Our target was a DUF541 domain-containing protein from Solobacterium, possibly just one domain of it.

Its sequence was: MNNEVKVIDNQLVLSEQAKQILKEMRDFEITKQEMENKFKEVKLAVQKAMIENEVKSCDSEYVKITYVAPTQRVSVDTAKMKEEGIYDLYTKTSEVKASVRFTYK

The site ran along a helical face and onto neighboring strands and loops. We began with an 84-residue helical minibinder: SELQRRLEAFKLLFGYELSDEADEFFDEILENFERAARRIIKALKRLGFSKSEIRDILEDYFGGSDSDLSRLAFEIFSRVLEEQ

In silico complex, binder last:
Amino acid sequence: MNNEVKVIDNQLVLSEQAKQILKEMRDFEITKQEMENKFKEVKLAVQKAMIENEVKSCDSEYVKITYVAPTQRVSVDTAKMKEEGIYDLYTKTSEVKASVRFTYK
Amino acid sequence: SELQRRLEAFKLLFGYELSDEADEFFDEILENFERAARRIIKALKRLGFSKSEIRDILEDYFGGSDSDLSRLAFEIFSRVLEEQ
């Protein structure tokens, strides 16, 4: 029996081991997000340099860096479809498995 | 290996911009990710999850992400798990 999560008085009670996992996951996600932000900054700097020097690609032994020009994305304006009363004509139903959402603080 | 290739590609991108500090930064990334992996996997084992169950958990956790760092982290977590 899993003793890490219990329900007492309609509230979840987490074991110290379960709390430790959540803490370690939070610490990992914070570190990863910092690295993601820095990686984005490097990509933007490379993009700017390539545009300013009119270089379309840089190919090396371990990486190829290619400038990808901006594009437009077409998506469905679901809010307007609902406002006009046509949203329900184009929906379908599929199963979404149960899940639990974690929000790290 | 694929981990080595991805690490070298990551260092190459940073090296063009931060060459003098790039190796130290990458070493800190790898050390932090490996440390997190060891702690999280140890905690999952203490909760009673088997090696194969932990492998499934990692695949679910990282499988929805397309970022290079998420793939790197998955490779590091997977390596740590298989060393157990």

Every structure and outcome here was computed, and none was measured in an assay. Each round altered the best design so far, which I call the template.

We opened with A9K and R46E in the binder. Ala9 had grazed the target's Tyr62 and Val63, and Arg46 had grazed its Gln17. Predicted binding moved in neither direction. Lys9 leaned on Tyr62 while Glu46 stayed peripheral, apparently adding little, and the template stood.

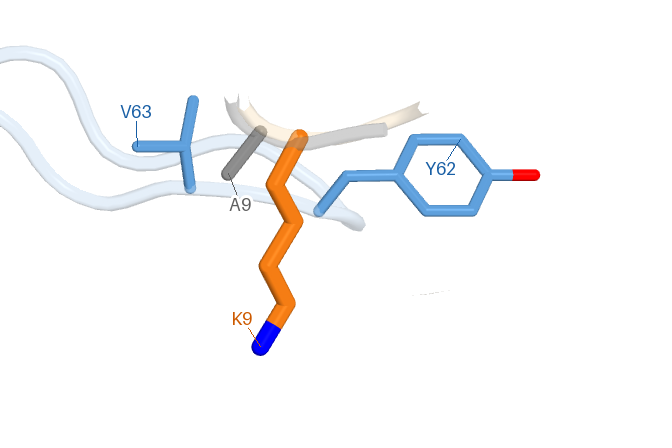
A9K beside Tyr62 and Val63, with the old side chain gray, the new orange and the target blue. Only one of the repeated predictions is pictured each time, with dashes for its possible hydrogen bonds; some don't hold up in repeat predictions, and the text doesn't count them.

Round two tried E17Q in the first helix, where the glutamate had brushed the target's Ala45 and Val46. In sum, the prediction was a neutral change. Glutamine settled closer against both, but perhaps remained too polar to profit from them. We set it aside.

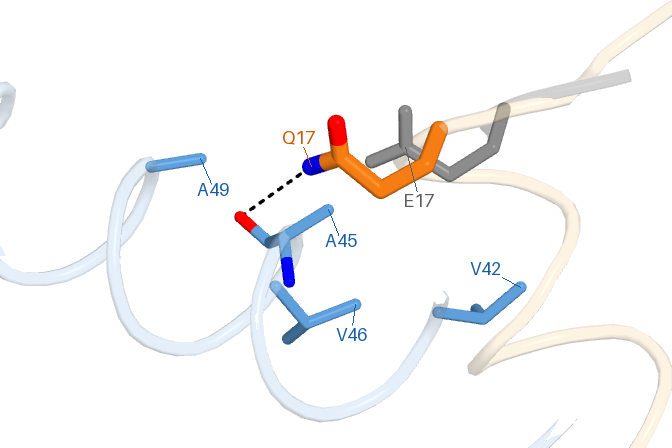
E17Q with the target's Val42, Ala45, Val46 and Ala49.

Next came F25D and I29Y in the second helix. Both original residues had rested on the target's Met35, and Phe25 also on Lys38. My reading of the prediction was weaker binding. No reliable pose emerged, and the pair was dropped. A charge replacing hydrophobic cover was a plausible cause, though the tyrosine could have contributed.

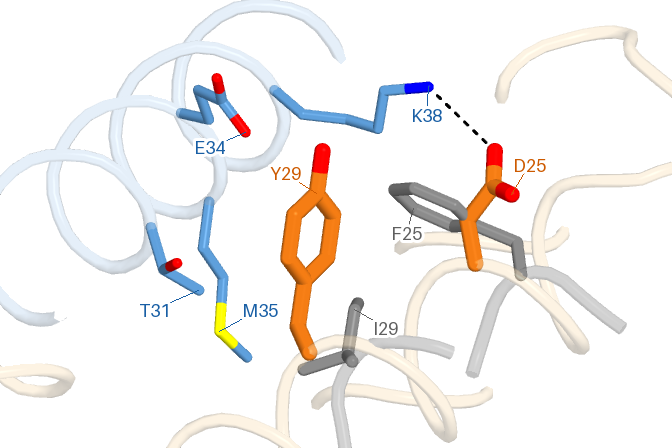
F25D and I29Y near the target's Thr31, Glu34, Met35 and Lys38.

Round four combined Y16F and L69V. Tyr16 had lacked a steady partner, while Leu69, in the fourth helix, had touched the target's Met35 and Glu36. Predicted binding went up. Phe16 reached the target's Val46 and Ala49, and Val69 added Phe39 to the leucine's partners. Shedding a hydroxyl may have suited that nonpolar patch, and a smaller side chain may have allowed closer seating. Both entered the template, with the credit unresolved.

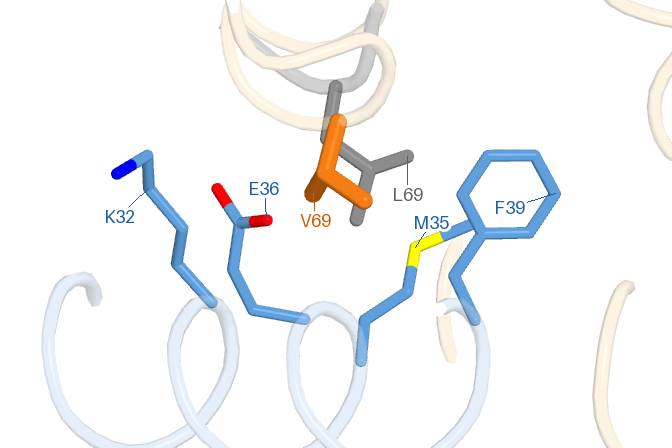
L69V among the target's Lys32, Met35, Glu36 and Phe39.

Then we tried F33Q and Y61I. Phe33 had nestled among the target's Phe28, Thr31, Lys32 and Met35. Tyr61, in the third helix, had touched Met25 and hydrogen-bonded to Glu29. The computed verdict was a large setback, with no trustworthy pose. Losing either ring, or the hydroxyl, could have been responsible.

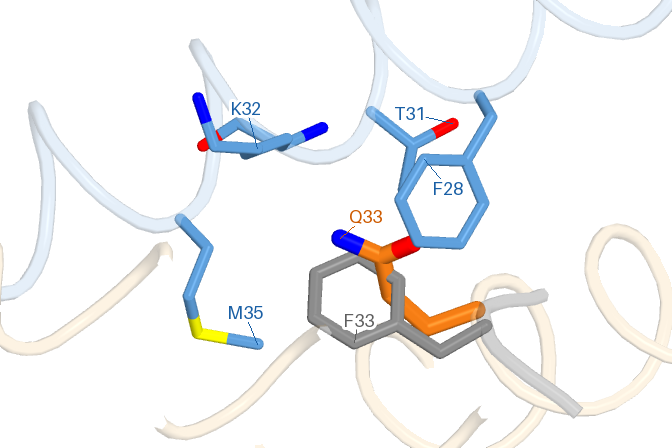
F33Q with the target's Phe28, Thr31, Lys32 and Met35.

Round six paired E28H with I29F. The binder's Glu28 had made no lasting contact, and Ile29 had met the target's Thr31 and Met35. I expected essentially unchanged binding from the result. His28 stayed free, and Phe29 added the target's Glu34, while the binder's Leu72 lost Met35. Those shifts may have cancelled, and neither substitution was kept.

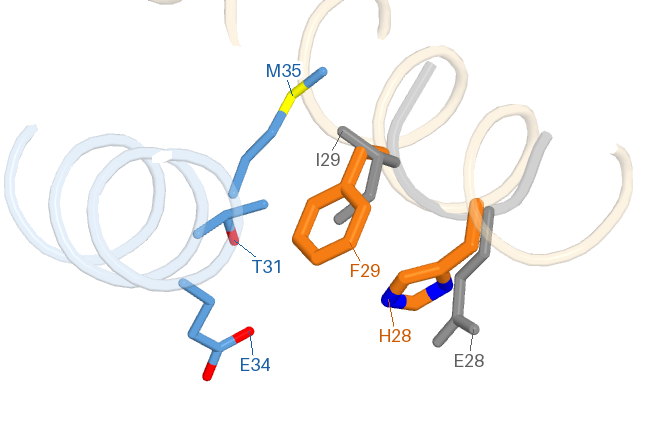
E28H and I29F near the target's Thr31, Glu34 and Met35.

Round seven made F33L alone, replacing the ring that lay between the target's Phe28 and Met35. Predicted binding fell steeply, and the complex could not be placed with confidence. Since leucine is also hydrophobic, this spot probably needed the size and flat face of phenylalanine.

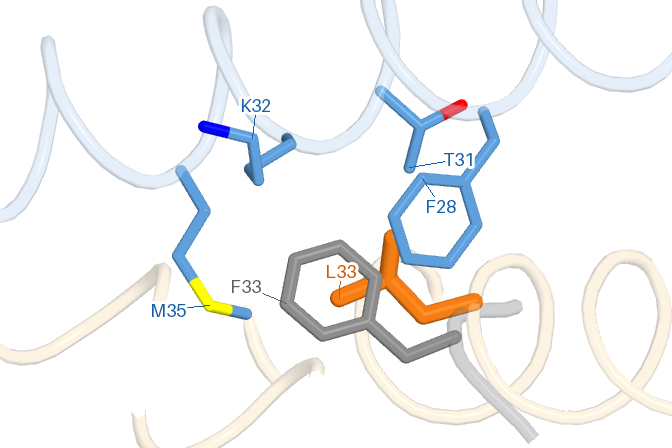
F33L against the target's Phe28, Thr31, Lys32 and Met35.

Round eight introduced A36Q and E75L. Ala36 had touched the target's Phe28, and Glu75 had no regular partner. The modelled outcome was a large improvement. Gln36 kept Phe28 and hydrogen-bonded to the target's Thr31 and the backbone of Asp27, while Leu75 made no steady contact. An amide long enough to reach those polar groups was an attractive explanation, but it was never tested alone. Both joined the template.

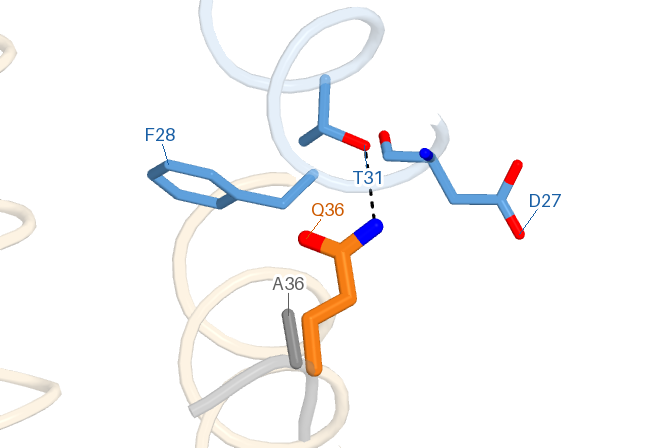
A36Q with the target's Asp27, Phe28 and Thr31.

We turned to R6V and D68E. Both original residues had lain against the target's Tyr104, with Asp68 hydrogen-bonding to it and also touching Phe39. I took the prediction to mean much weaker binding. Both positions lost Tyr104, although Glu68 kept Phe39 and formed a salt bridge with the target's Lys43. That bridge apparently could not repay the loss.

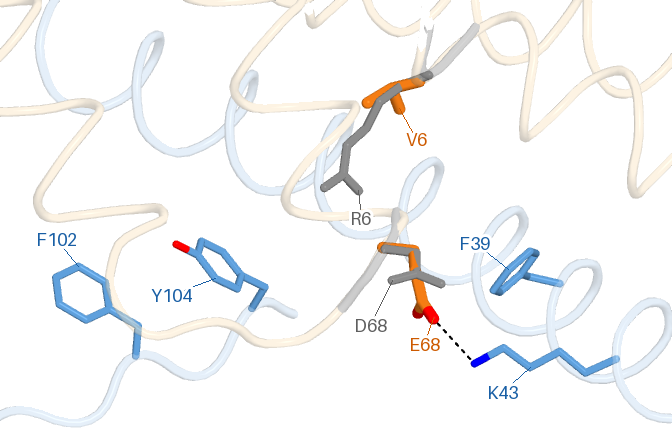
R6V and D68E around the target's Phe39, Lys43, Phe102 and Tyr104.

Round ten coupled D68E with Y61F, altering the binder's hydrogen-bond partners for the target's Tyr104 and Glu29. The predicted direction was downward. Phe61 touched the target's Met25 and Phe28 but had no hydroxyl for Glu29, and Glu68 again traded Tyr104 for Lys43. Either missing bond might have mattered.

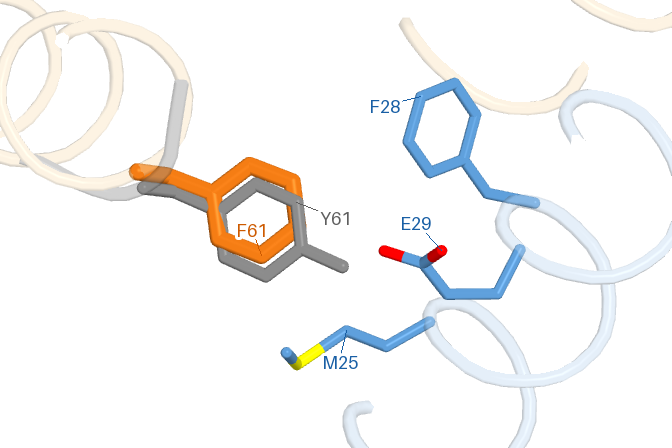
Y61F beside the target's Met25, Phe28 and Glu29.

Round eleven was V69M by itself, where valine had sat against the target's Met35, Glu36 and Phe39. It came out as a major predicted setback, without a dependable pose. The longer side chain may have crowded a close-fitting spot.

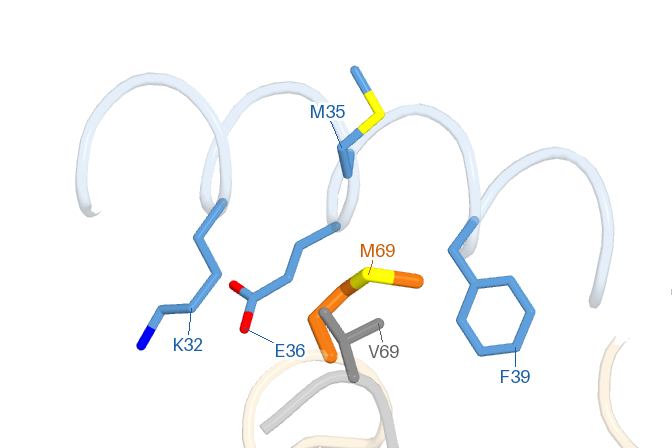
V69M with the target's Lys32, Met35, Glu36 and Phe39.

Next, Y61M replaced the tyrosine that had bridged the target's Met25 and Glu29. The model suggested far weaker binding. Methionine kept Met25 but lost the hydrogen bond, and the binder's Val69 slipped off Phe39. Together with the earlier variants, this pointed to a role for the hydroxyl, and perhaps the ring.

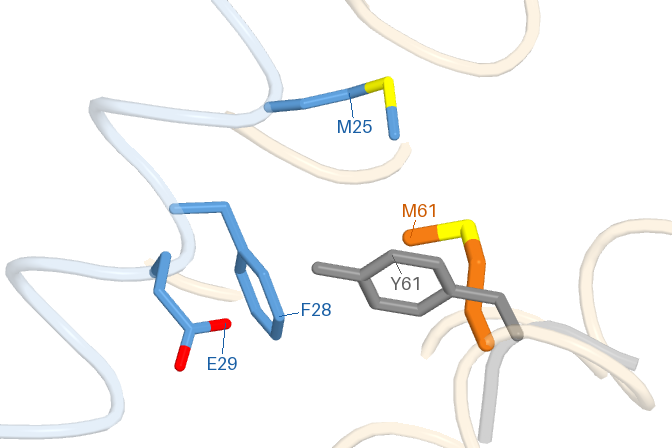
Y61M near the target's Met25, Phe28 and Glu29.

Round thirteen joined E17L and V69M. Glu17 had by then been resting on the target's Val42, and Val69 on Met35, Glu36 and Phe39. Computed binding dropped sharply. Leu17 lay on Ala45 and Val46, and Met69 kept the valine's partners, but the binder's Phe10 and Phe14 lost Met35. Having done poorly alone, Met69 was the likelier cause.

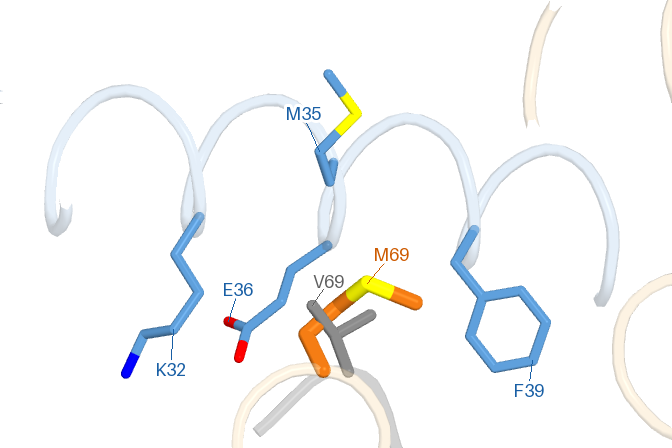
V69M amid the target's Lys32, Met35, Glu36 and Phe39.

Then came D68Q and F77K, both in the fourth helix. Asp68 had engaged the target's Phe39 and Tyr104, and Phe77 its Phe28. The prediction was a severe setback, and no convincing pose was found. Lisine-like charge beside an aromatic ring may have fitted poorly, or Gln68 may have failed to hold Tyr104.

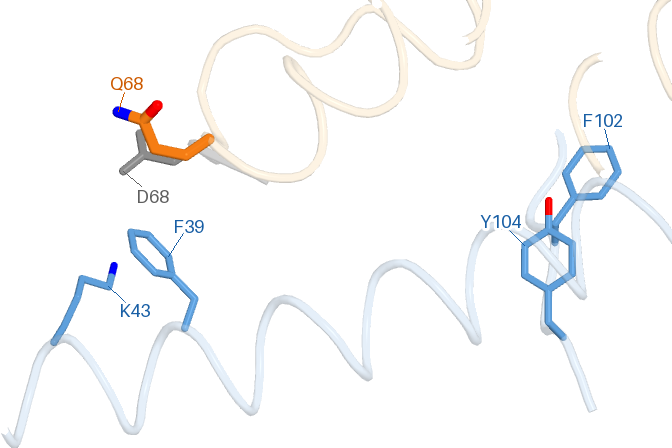
D68Q with the target's Phe39, Lys43, Phe102 and Tyr104.

Round fifteen made F33N and V69N, at positions that had both touched the target's Met35, along with Phe28 and Phe39 respectively. Here I read the prediction as greatly weakened binding, with the pose uncertain. Small polar amides were presumably poor cover for that hydrophobic surface. The template remained that of round eight.

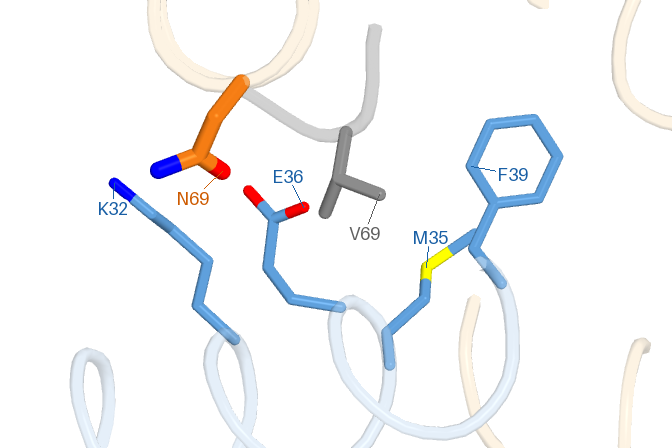
V69N laid onto the earlier design's pose, with the target's Lys32, Met35, Glu36 and Phe39.

Round sixteen tested E17L alone, replacing the glutamate on the target's Val42. Predicted binding rose. Leucine kept Val42 and added Glu41. It probably offered nonpolar packing that neither glutamate nor glutamine could, while removing a like charge near Glu41. This became the template.

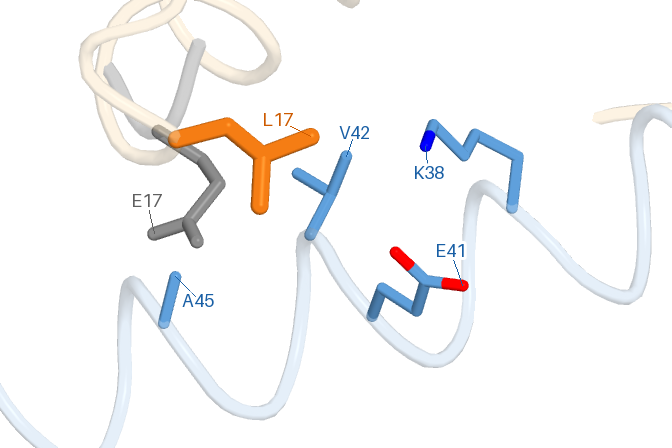
E17L with the target's Lys38, Glu41, Val42 and Ala45.

Round seventeen tried Q4E and S78L, where neither original residue had held onto the target. The computed summary was a neutral change. The new side chains also stayed clear, which likely explained it, although the binder's Leu44 picked up the target's Ile21. We kept the template.

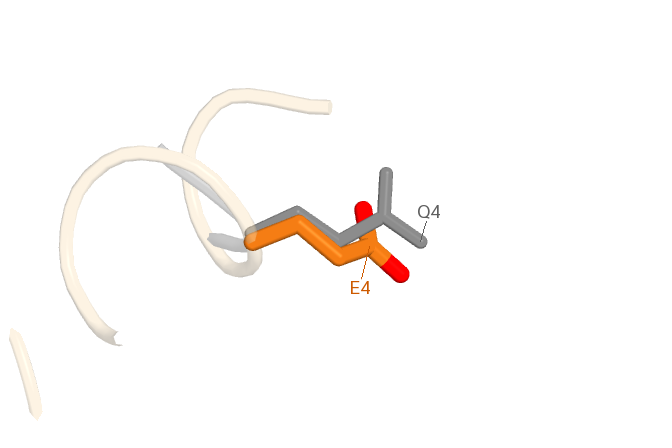
Q4E, with no target residue close enough to be drawn.

The best design was therefore that of round sixteen, carrying Y16F, E17L, A36Q, L69V and E75L. Its modelled interface was confident, and its predicted binding was far better than at the start.

Its sequence was: SELQRRLEAFKLLFGFLLSDEADEFFDEILENFERQARRIIKALKRLGFSKSEIRDILEDYFGGSDSDVSRLAFLIFSRVLEEQ

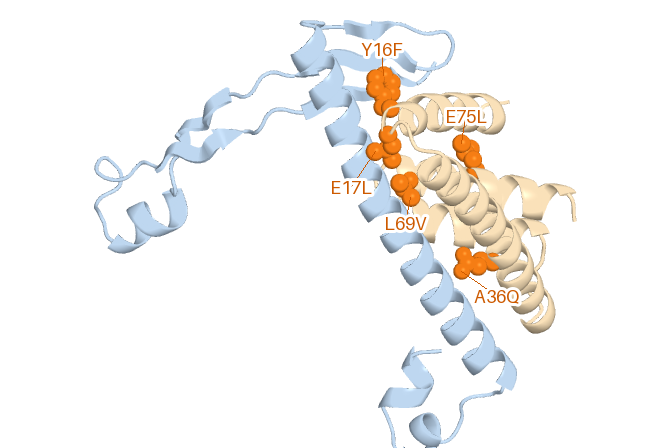
The final complex, with the target pale blue, the binder pale orange and the side chains changed from the start as orange spheres.

So what did this target want? The predictions favored hydrophobic cover along its helical face. That meant phenylalanine at binder position 33, between the target's Phe28 and Met35, a compact valine at 69 by Phe39, and leucine at 17 on Val42. With less direct evidence, they favored phenylalanines at 16, 25 and 77.

Around that core they favored well-placed hydrogen bonds: the binder's Tyr61 to the target's Glu29 and, judging from paired substitutions, Gln36 to Asp27 and Thr31, and Asp68 to Tyr104, with Arg6 alongside. They argued against shrinking position 33, putting methionine at 61 or 69, placing polar groups in the hydrophobic core, and giving up Tyr104 for a salt bridge to Lys43.